Scientist: The target is the GAIN-B domain of chimpanzee adhesion G-protein coupled receptor G1: DTVSFEEDRINATVWKLQPTAGLQDLHIHSRQEEEQSEILEYSVLLPRTLFQRTKGRRGEAEKRLLLVDFSSQALFQDKNSSQVLGEKVLGIVVQNTKVDNLTEPVVLTFQHQLQPKNVTLQCVFWVEDPTLSSPGHWSSAGCETVRRETQTSCLCNHLTYFAVLMVSSVEV

The starting minibinder is: MTKEEMKKEVEKYQILIQRISMNIINELMSDDDYTQKQLQNVIKLFMKVNAVVFEQEIKMREKIKEGDSKGFKEAVKEMFRRVDENFEEYRKAQ

Predicted structure:
Amino acid sequence: DTVSFEEDRINATVWKLQPTAGLQDLHIHSRQEEEQSEILEYSVLLPRTLFQRTKGRRGEAEKRLLLVDFSSQALFQDKNSSQVLGEKVLGIVVQNTKVDNLTEPVVLTFQHQLQPKNVTLQCVFWVEDPTLSSPGHWSSAGCETVRRETQTSCLCNHLTYFAVLMVSSVEV
Amino acid sequence: MTKEEMKKEVEKYQILIQRISMNIINELMSDDDYTQKQLQNVIKLFMKVNAVVFEQEIKMREKIKEGDSKGFKEAVKEMFRRVDENFEEYRKAQ
Repeated sequence: DTVSFEEDRINATVWKLQPTAGLQDLHIHSRQEEEQSEILEYSVLLPRTLFQRTKGRRGEAEKRLLLVDFSSQALFQDKNSSQVLGEKVLGIVVQNTKVDNLTEPVVLTFQHQLQPKNVTLQCVFWVEDPTLSSPGHWSSAGCETVRRETQTSCLCNHLTYFAVLMVSSVEV
Repeated sequence: MTKEEMKKEVEKYQILIQRISMNIINELMSDDDYTQKQLQNVIKLFMKVNAVVFEQEIKMREKIKEGDSKGFKEAVKEMFRRVDENFEEYRKAQ
């Protein structure tokens, strides 16, 4: 049913969506420790209304959900050399389904080490350059950032490759 | 090759590999007809290619710090050789 793959600095998990998808929210929780990275653990909440979109005539077909957990931002380098918290990037994809304009957001919650006061944390997602003429870039469109001291939640109305940027202030 | 030239080459390779990796996943997830075995093979390819890239990038950056142009070129060559090897292995498993 659920299949996981592990390589150095990258993990992937695939779920088959059951016919009952859309009756309950789906909660995905990471394992405990990741070898003392800045991010200690995370969770993903996928609202049940997301799965109600995938049902129509295709709701009878088996659709798969993929979560890719990168612990390296090497694939996600923009022209500004933006710094990603914990070098953590989470990709969430529903098979043959573009998920956007959600009425109930996807919630990604990160538990992390205390950050310096001059660092702003911003939830972002990766936008590719379709022509390969320049690097992709990070965008915050459709994502709201809710920050505590050691917890940051991203509330996003779409599914893509998500991260938390660390933006340093040069002012007091 | 100067250190700055080597750094620019790393950036070009990152863009290329990023595209290849995303195309693999995008193609996989755009089709509902994949068997479980086919899905596993494509994800395995994606995972192994990325693992090679992550490992070789570390070596490239070490050679840049050392100013070792020859070692840098060898690390790049090895990266592509290993990526090709993984694609061949994938083709055989289909």

All structures and binding outcomes here are predicted, not measured. Evaluate the binder mutation Phe54→Ile: better, worse or equivalent?

Colleague: A better binder, by prediction. In helix 2, phenylalanine lies against the target's Arg9, Ile10, Phe70, Ser72 and Ala74. Isoleucine keeps Arg9 and Phe70 and adds Leu75, so a smaller, branched hydrophobic group may fit this patch better. This variant becomes the reference, the design we build on and compare against.

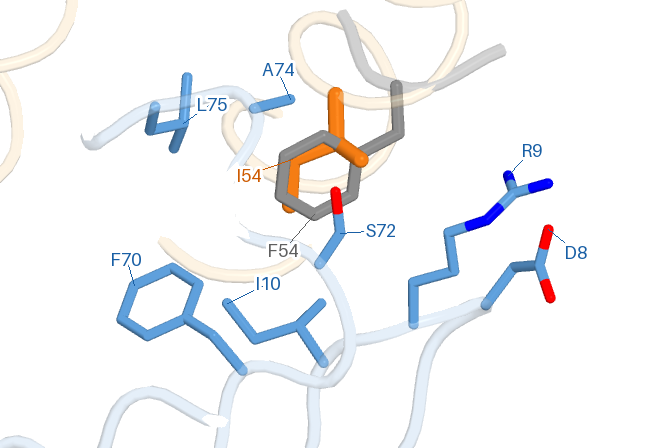
Phe54→Ile, with the old side chain gray, the new one orange, and target residues including Arg9, Phe70 and Leu75 blue. The close-ups each come from a single predicted structure, whose polar contacts are dashed; the discussion ignores those that don't recur across predictions.

Scientist: Suppose Met22→Ile, Ala51→Met and Arg61→Met were present. Would this be a poorer binder?

Colleague: Yes, a far poorer one is predicted. In the reference, Ala51 rests against the target's Glu7, while Met22 and Arg61 only graze the target. The variant cannot be placed reliably, so there are no new contacts to read. Methionine might crowd position 51, but no single mutation can be blamed.

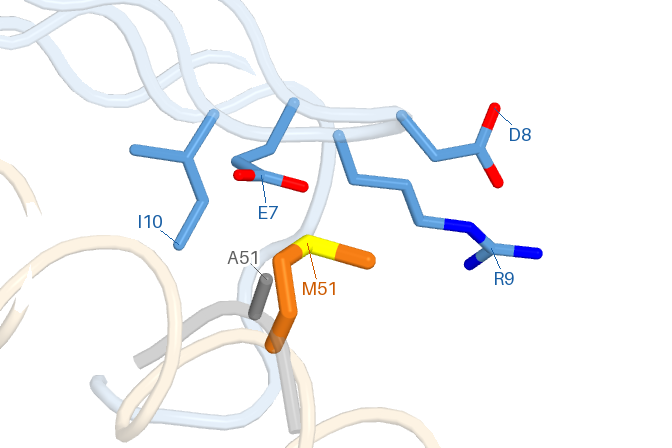
Ala51→Met beside target residues Glu7, Asp8, Arg9 and Ile10.

Scientist: Does the Ile43→Leu variant bind more tightly than the reference?

Colleague: No, about as tightly in the model. Isoleucine in helix 2 touches the target's Phe5 and Val14, and leucine adds Val3 and Ser4. Either hydrophobic shape seems to suit these strands, and Ile43 stays.

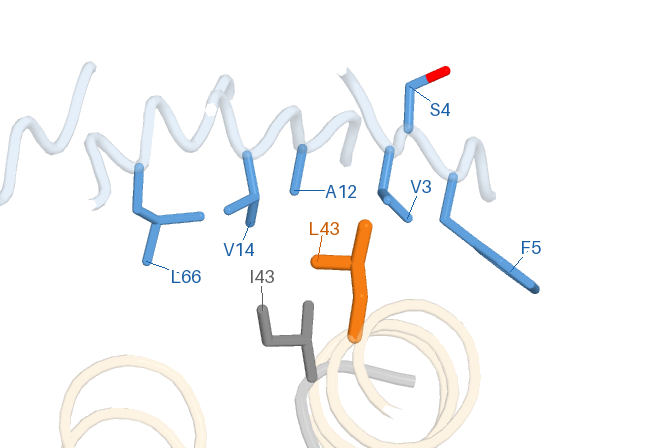
Ile43→Leu with target residues Val3, Ser4, Phe5 and Val14.

Scientist: Characterise the combined effect of Gln18→Trp, Gln36→Trp and Lys48→Asn.

Colleague: Favourable: predicted binding improves. In helix 1, Trp18 trades glutamine's hydrogen bond to the target's Leu75 backbone for one to Glu128, and sits among the aromatic Phe76, Trp126 and Tyr161. In helix 2, Trp36 replaces a hydrogen bond to the target's Arg64 with broad packing that includes Val3, Val14, Trp15 and Arg64. Asn48 loses lysine's salt bridge to the target's Glu7. All three carry forward, though their contributions are not separated here.

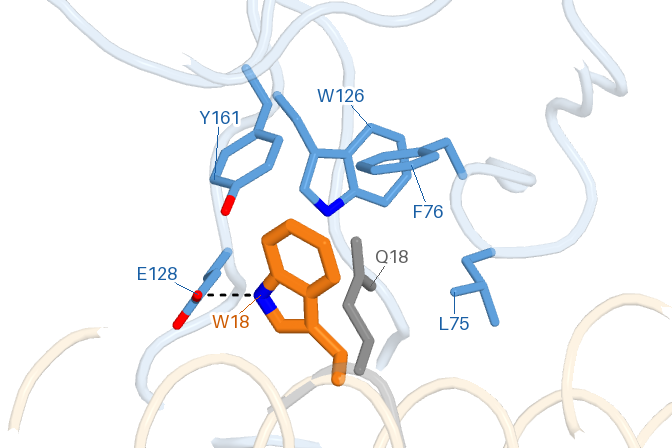
Gln18→Trp with target residues Leu75, Phe76, Trp126, Glu128 and Tyr161.

Scientist: Is this binder improved by Asn48→Lys?

Colleague: It appears so in the prediction. Asparagine hardly reaches the target's Glu7, whereas the longer, positively charged lysine restores the salt bridge. That pairing probably explains the gain, and Lys48 joins the reference.

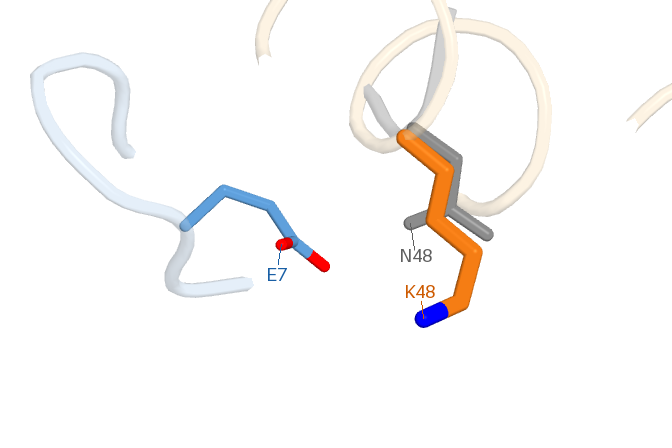
Asn48→Lys beside the target's Glu7.

Scientist: Any binding penalty from Thr35→Gln?

Colleague: None is predicted, and no bonus either. Both residues only brush the target's Arg64 from a binder loop, so little seems to depend on the choice. Thr35 stays.

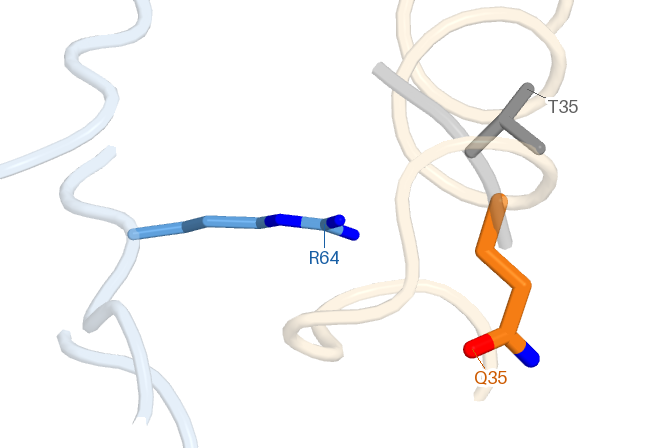
Thr35→Gln near the target's Arg64.

Scientist: How does Trp18→Gln rate: better, worse or equivalent?

Colleague: Equivalent, as computed. Glutamine gives up the target's Glu128 and Tyr161, but still touches Phe76 and Trp126, and hydrogen-bonds to Trp126 and the Leu75 backbone. Polar bonds may offset the lost ring. This hints that Trp36 drove the earlier joint gain, without isolating it. The reference keeps Trp18.

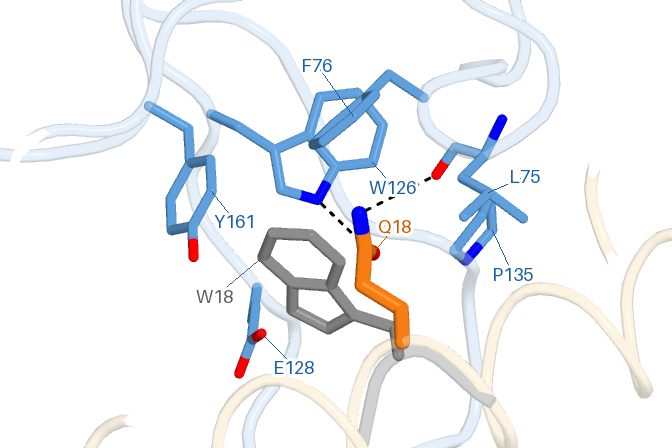
Trp18→Gln with target residues Leu75, Phe76, Trp126 and Glu128.

Scientist: Suppose Met47→Val were present. Would binding be poorer?

Colleague: No, it is expected to be slightly better. From helix 2, methionine spans the target's Phe5, Glu7, Ile10, Asn11 and Ala12, while valine keeps just Phe5, Glu7 and Ala12. The contacts don't explain the gain, although valine has less flexibility to lose on binding. Val47 carries forward.

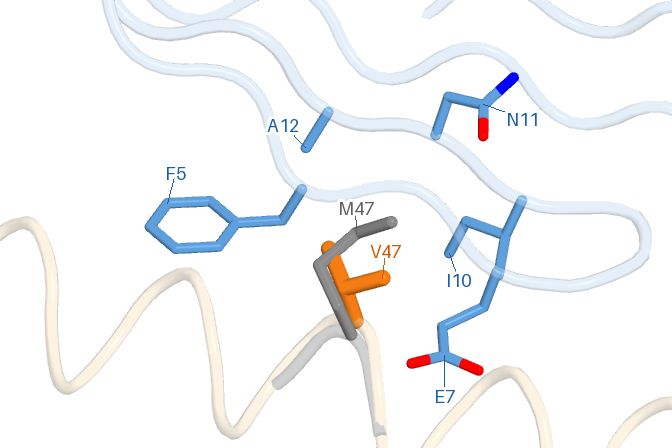
Met47→Val with target residues Phe5, Glu7, Ile10, Asn11 and Ala12.

Scientist: Does the Arg82→Lys variant hold the target more tightly?

Colleague: No, about as tightly, by prediction. Neither side chain makes a lasting target contact from helix 3, and the positive charge is preserved. Arg82 stays.

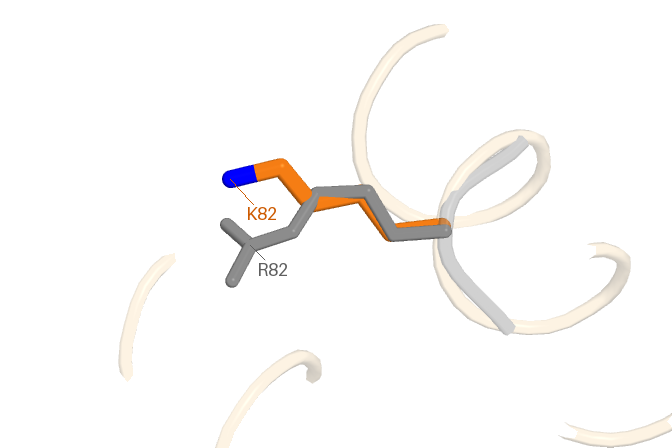
Arg82→Lys, with no target residue close enough to be drawn.

Scientist: Characterise the effect of Trp18→Gln, Trp36→Gln and Glu57→Phe together.

Colleague: Mildly favourable: modelled binding improves slightly. Gln18 leaves the target's aromatic cluster, still touching Glu128 and hydrogen-bonding to the Pro135 backbone. Gln36 retains only the target's Val3 from tryptophan's broad footprint. In helix 2, Phe57 settles against the target's Ala74 and Leu75, which glutamate only skimmed. A ring plausibly suits those nonpolar loop residues, but the credit belongs to the set, and all three enter the reference.

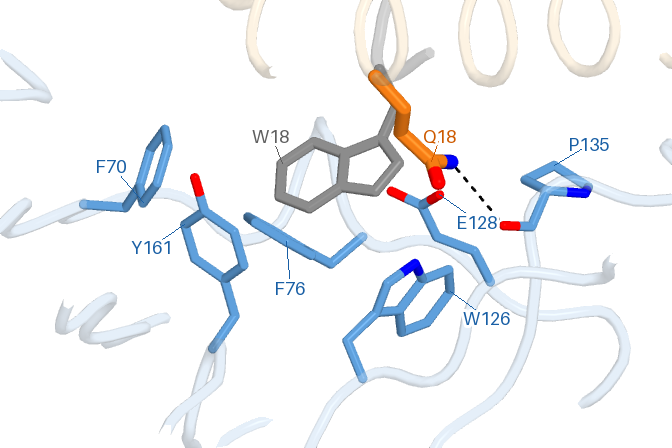
Trp18→Gln with target residues Phe76, Trp126, Glu128 and Pro135.

Scientist: Is the binder improved by Gln40→Lys?

Colleague: It appears not; predicted binding hardly changes. Both helix 2 residues touch the target's Val3 and hydrogen-bond to its Ser4 backbone. Lysine's charge finds no salt bridge, and Gln40 stays.

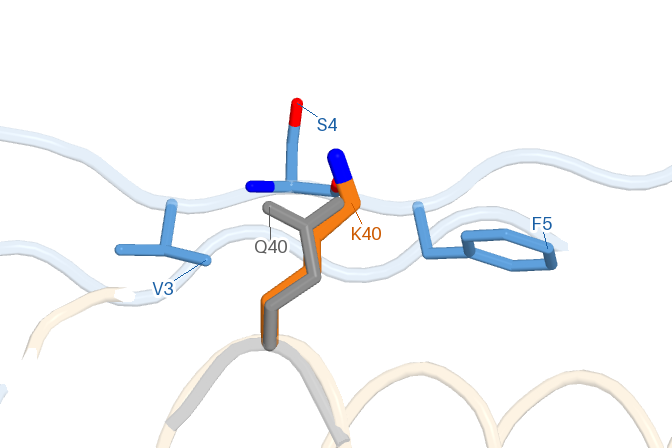
Gln40→Lys with target residues Val3, Ser4 and Phe5.

Scientist: Any penalty from Gln14→Leu, Met29→Tyr and Phe57→Trp?

Colleague: Yes, a large predicted penalty. In helix 1, Leu14 cannot make glutamine's hydrogen bonds to the target backbone at Leu75 and Gln77. Tyr29 keeps methionine's contacts with the target's Arg64, Leu66, Val93 and Gln95, but loses Leu65 and changes the hydrogen bonding. Trp57 bonds to the target's Ala74 backbone but loses Leu75. Lost polar bonds or added bulk could be responsible; the variant doesn't separate them. The reference stands.

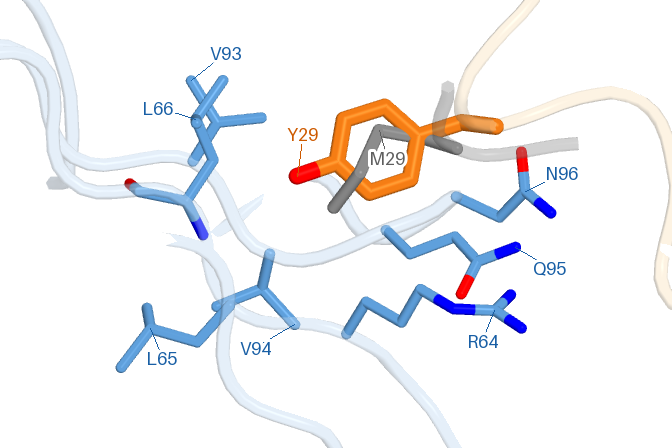
Met29→Tyr with target residues Arg64, Leu65, Leu66, Val93, Gln95 and Asn96.

Scientist: Evaluate Asp31→Tyr: better, worse or equivalent?

Colleague: Equivalent in the model. This loop residue exchanges a hydrogen bond to the target's Asn96 for one from its own backbone to Arg64, perhaps an even trade. Asp31 stays.

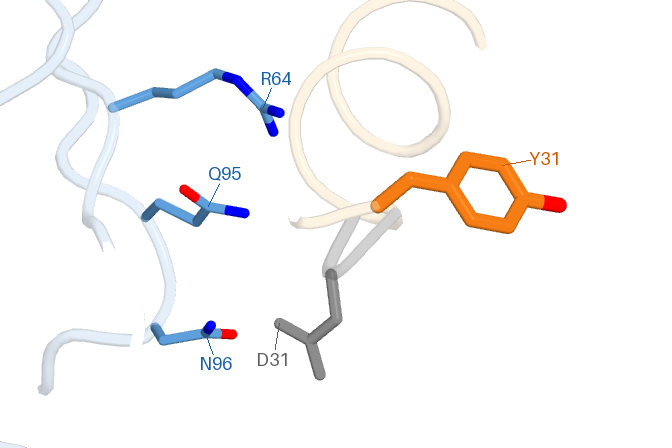
Asp31→Tyr with target residues Arg64, Gln95 and Asn96.

Scientist: With Ile25→Leu, would this become a poorer binder?

Colleague: No, it is predicted to be about as good. Isoleucine in helix 1 lies against the target's Leu66 and Val93, while leucine only grazes Leu66 and Tyr161. Looser packing seems tolerable here, and Ile25 stays.

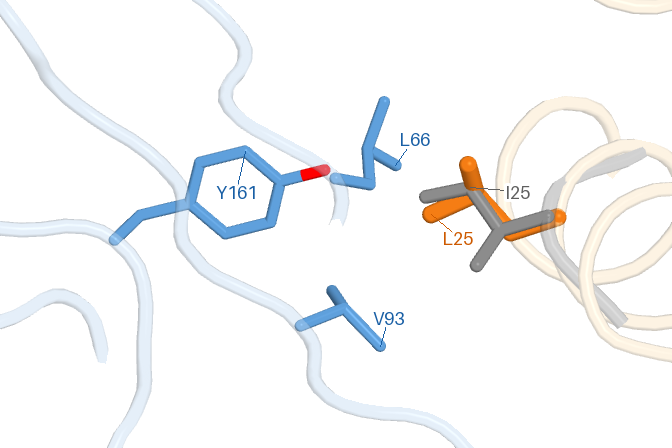
Ile25→Leu with target residues Leu66, Val93 and Tyr161.

Scientist: Does the Gln40→Glu variant bind more tightly than the reference?

Colleague: No, computed binding is much the same. Glutamate keeps the target's Val3, loses the bond to the Ser4 backbone and adds Phe5. Since lysine is also neutral in effect, charge seems unimportant here. Gln40 remains.

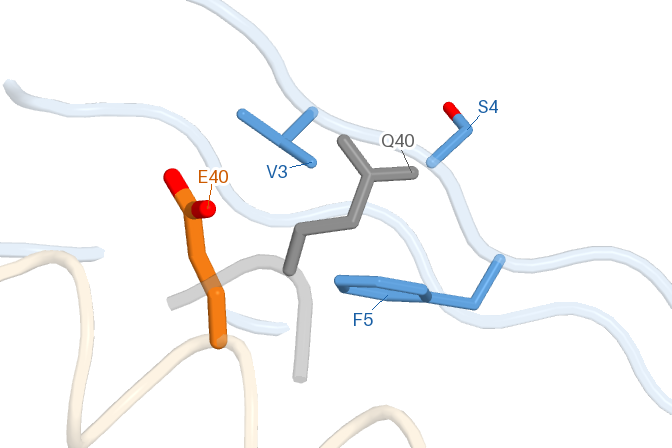
Gln40→Glu with target residues Val3, Ser4 and Phe5.

Scientist: Characterise the effect of Phe57→Gln.

Colleague: Neutral: predicted binding is essentially unaltered. Glutamine scarcely reaches the target's Ala74 and Leu75, where the ring rests. That cautions against crediting Phe57 alone for the earlier gain, although it stays in the reference.

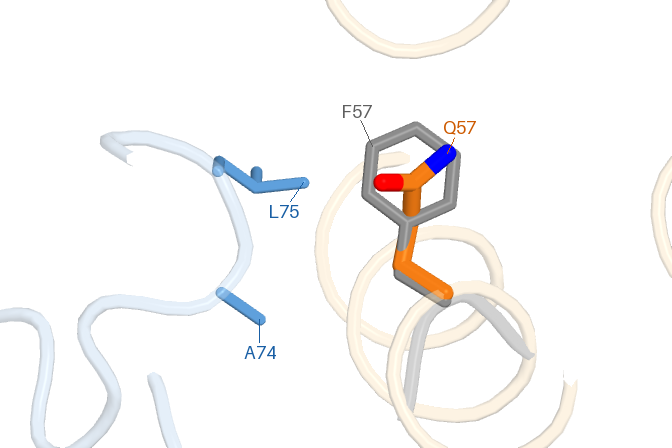
Phe57→Gln beside target residues Ala74 and Leu75.

Scientist: Which design comes out best overall?

Colleague: The one carrying Met47→Val, Phe54→Ile and Glu57→Phe, predicted to bind far better than the start, with a confidently modelled interface: MTKEEMKKEVEKYQILIQRISMNIINELMSDDDYTQKQLQNVIKLFVKVNAVVIEQFIKMREKIKEGDSKGFKEAVKEMFRRVDENFEEYRKAQ

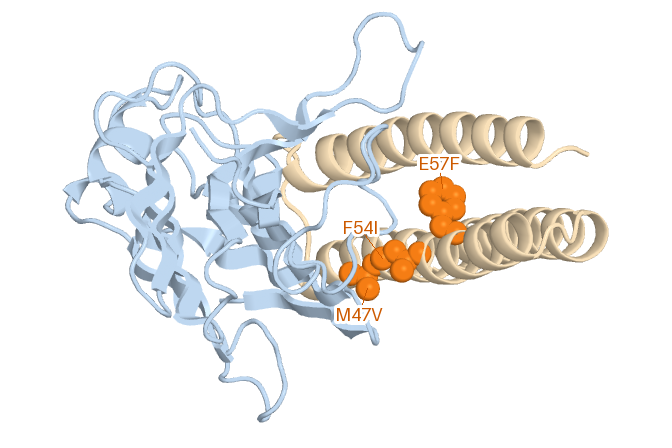
The final complex, with the target pale blue, the binder pale orange and side chains that differ from the start as orange spheres.

Scientist: What does this target want from a binder?

Colleague: The predictions favour compact hydrophobic side chains along helix 2: isoleucine at 54 against the target's Phe70 and Leu75, valine at 47 over Phe5 and Ala12, and isoleucine or leucine at 43 beside Val14. They prefer lysine to asparagine at 48, probably for pairing with the target's Glu7, although the final model shows it against Phe5 instead.

On helix 1, the favoured design has Gln14 bonding to the target's loop backbone at Leu75 and Gln77, and the nonpolar Ile25, Leu28 and Met29 covering the strand surface around Leu66. Binder positions 18, 31, 35, 40, 57 and 82 tolerate the single mutations tried.

The combinations to avoid are Ile22 with Met51 and Met61, and Leu14 with Tyr29 and Trp57. Both enlarge a side chain already touching the target and remove a polar one, and both are predicted to bind far worse, though which mutation does the harm is unresolved.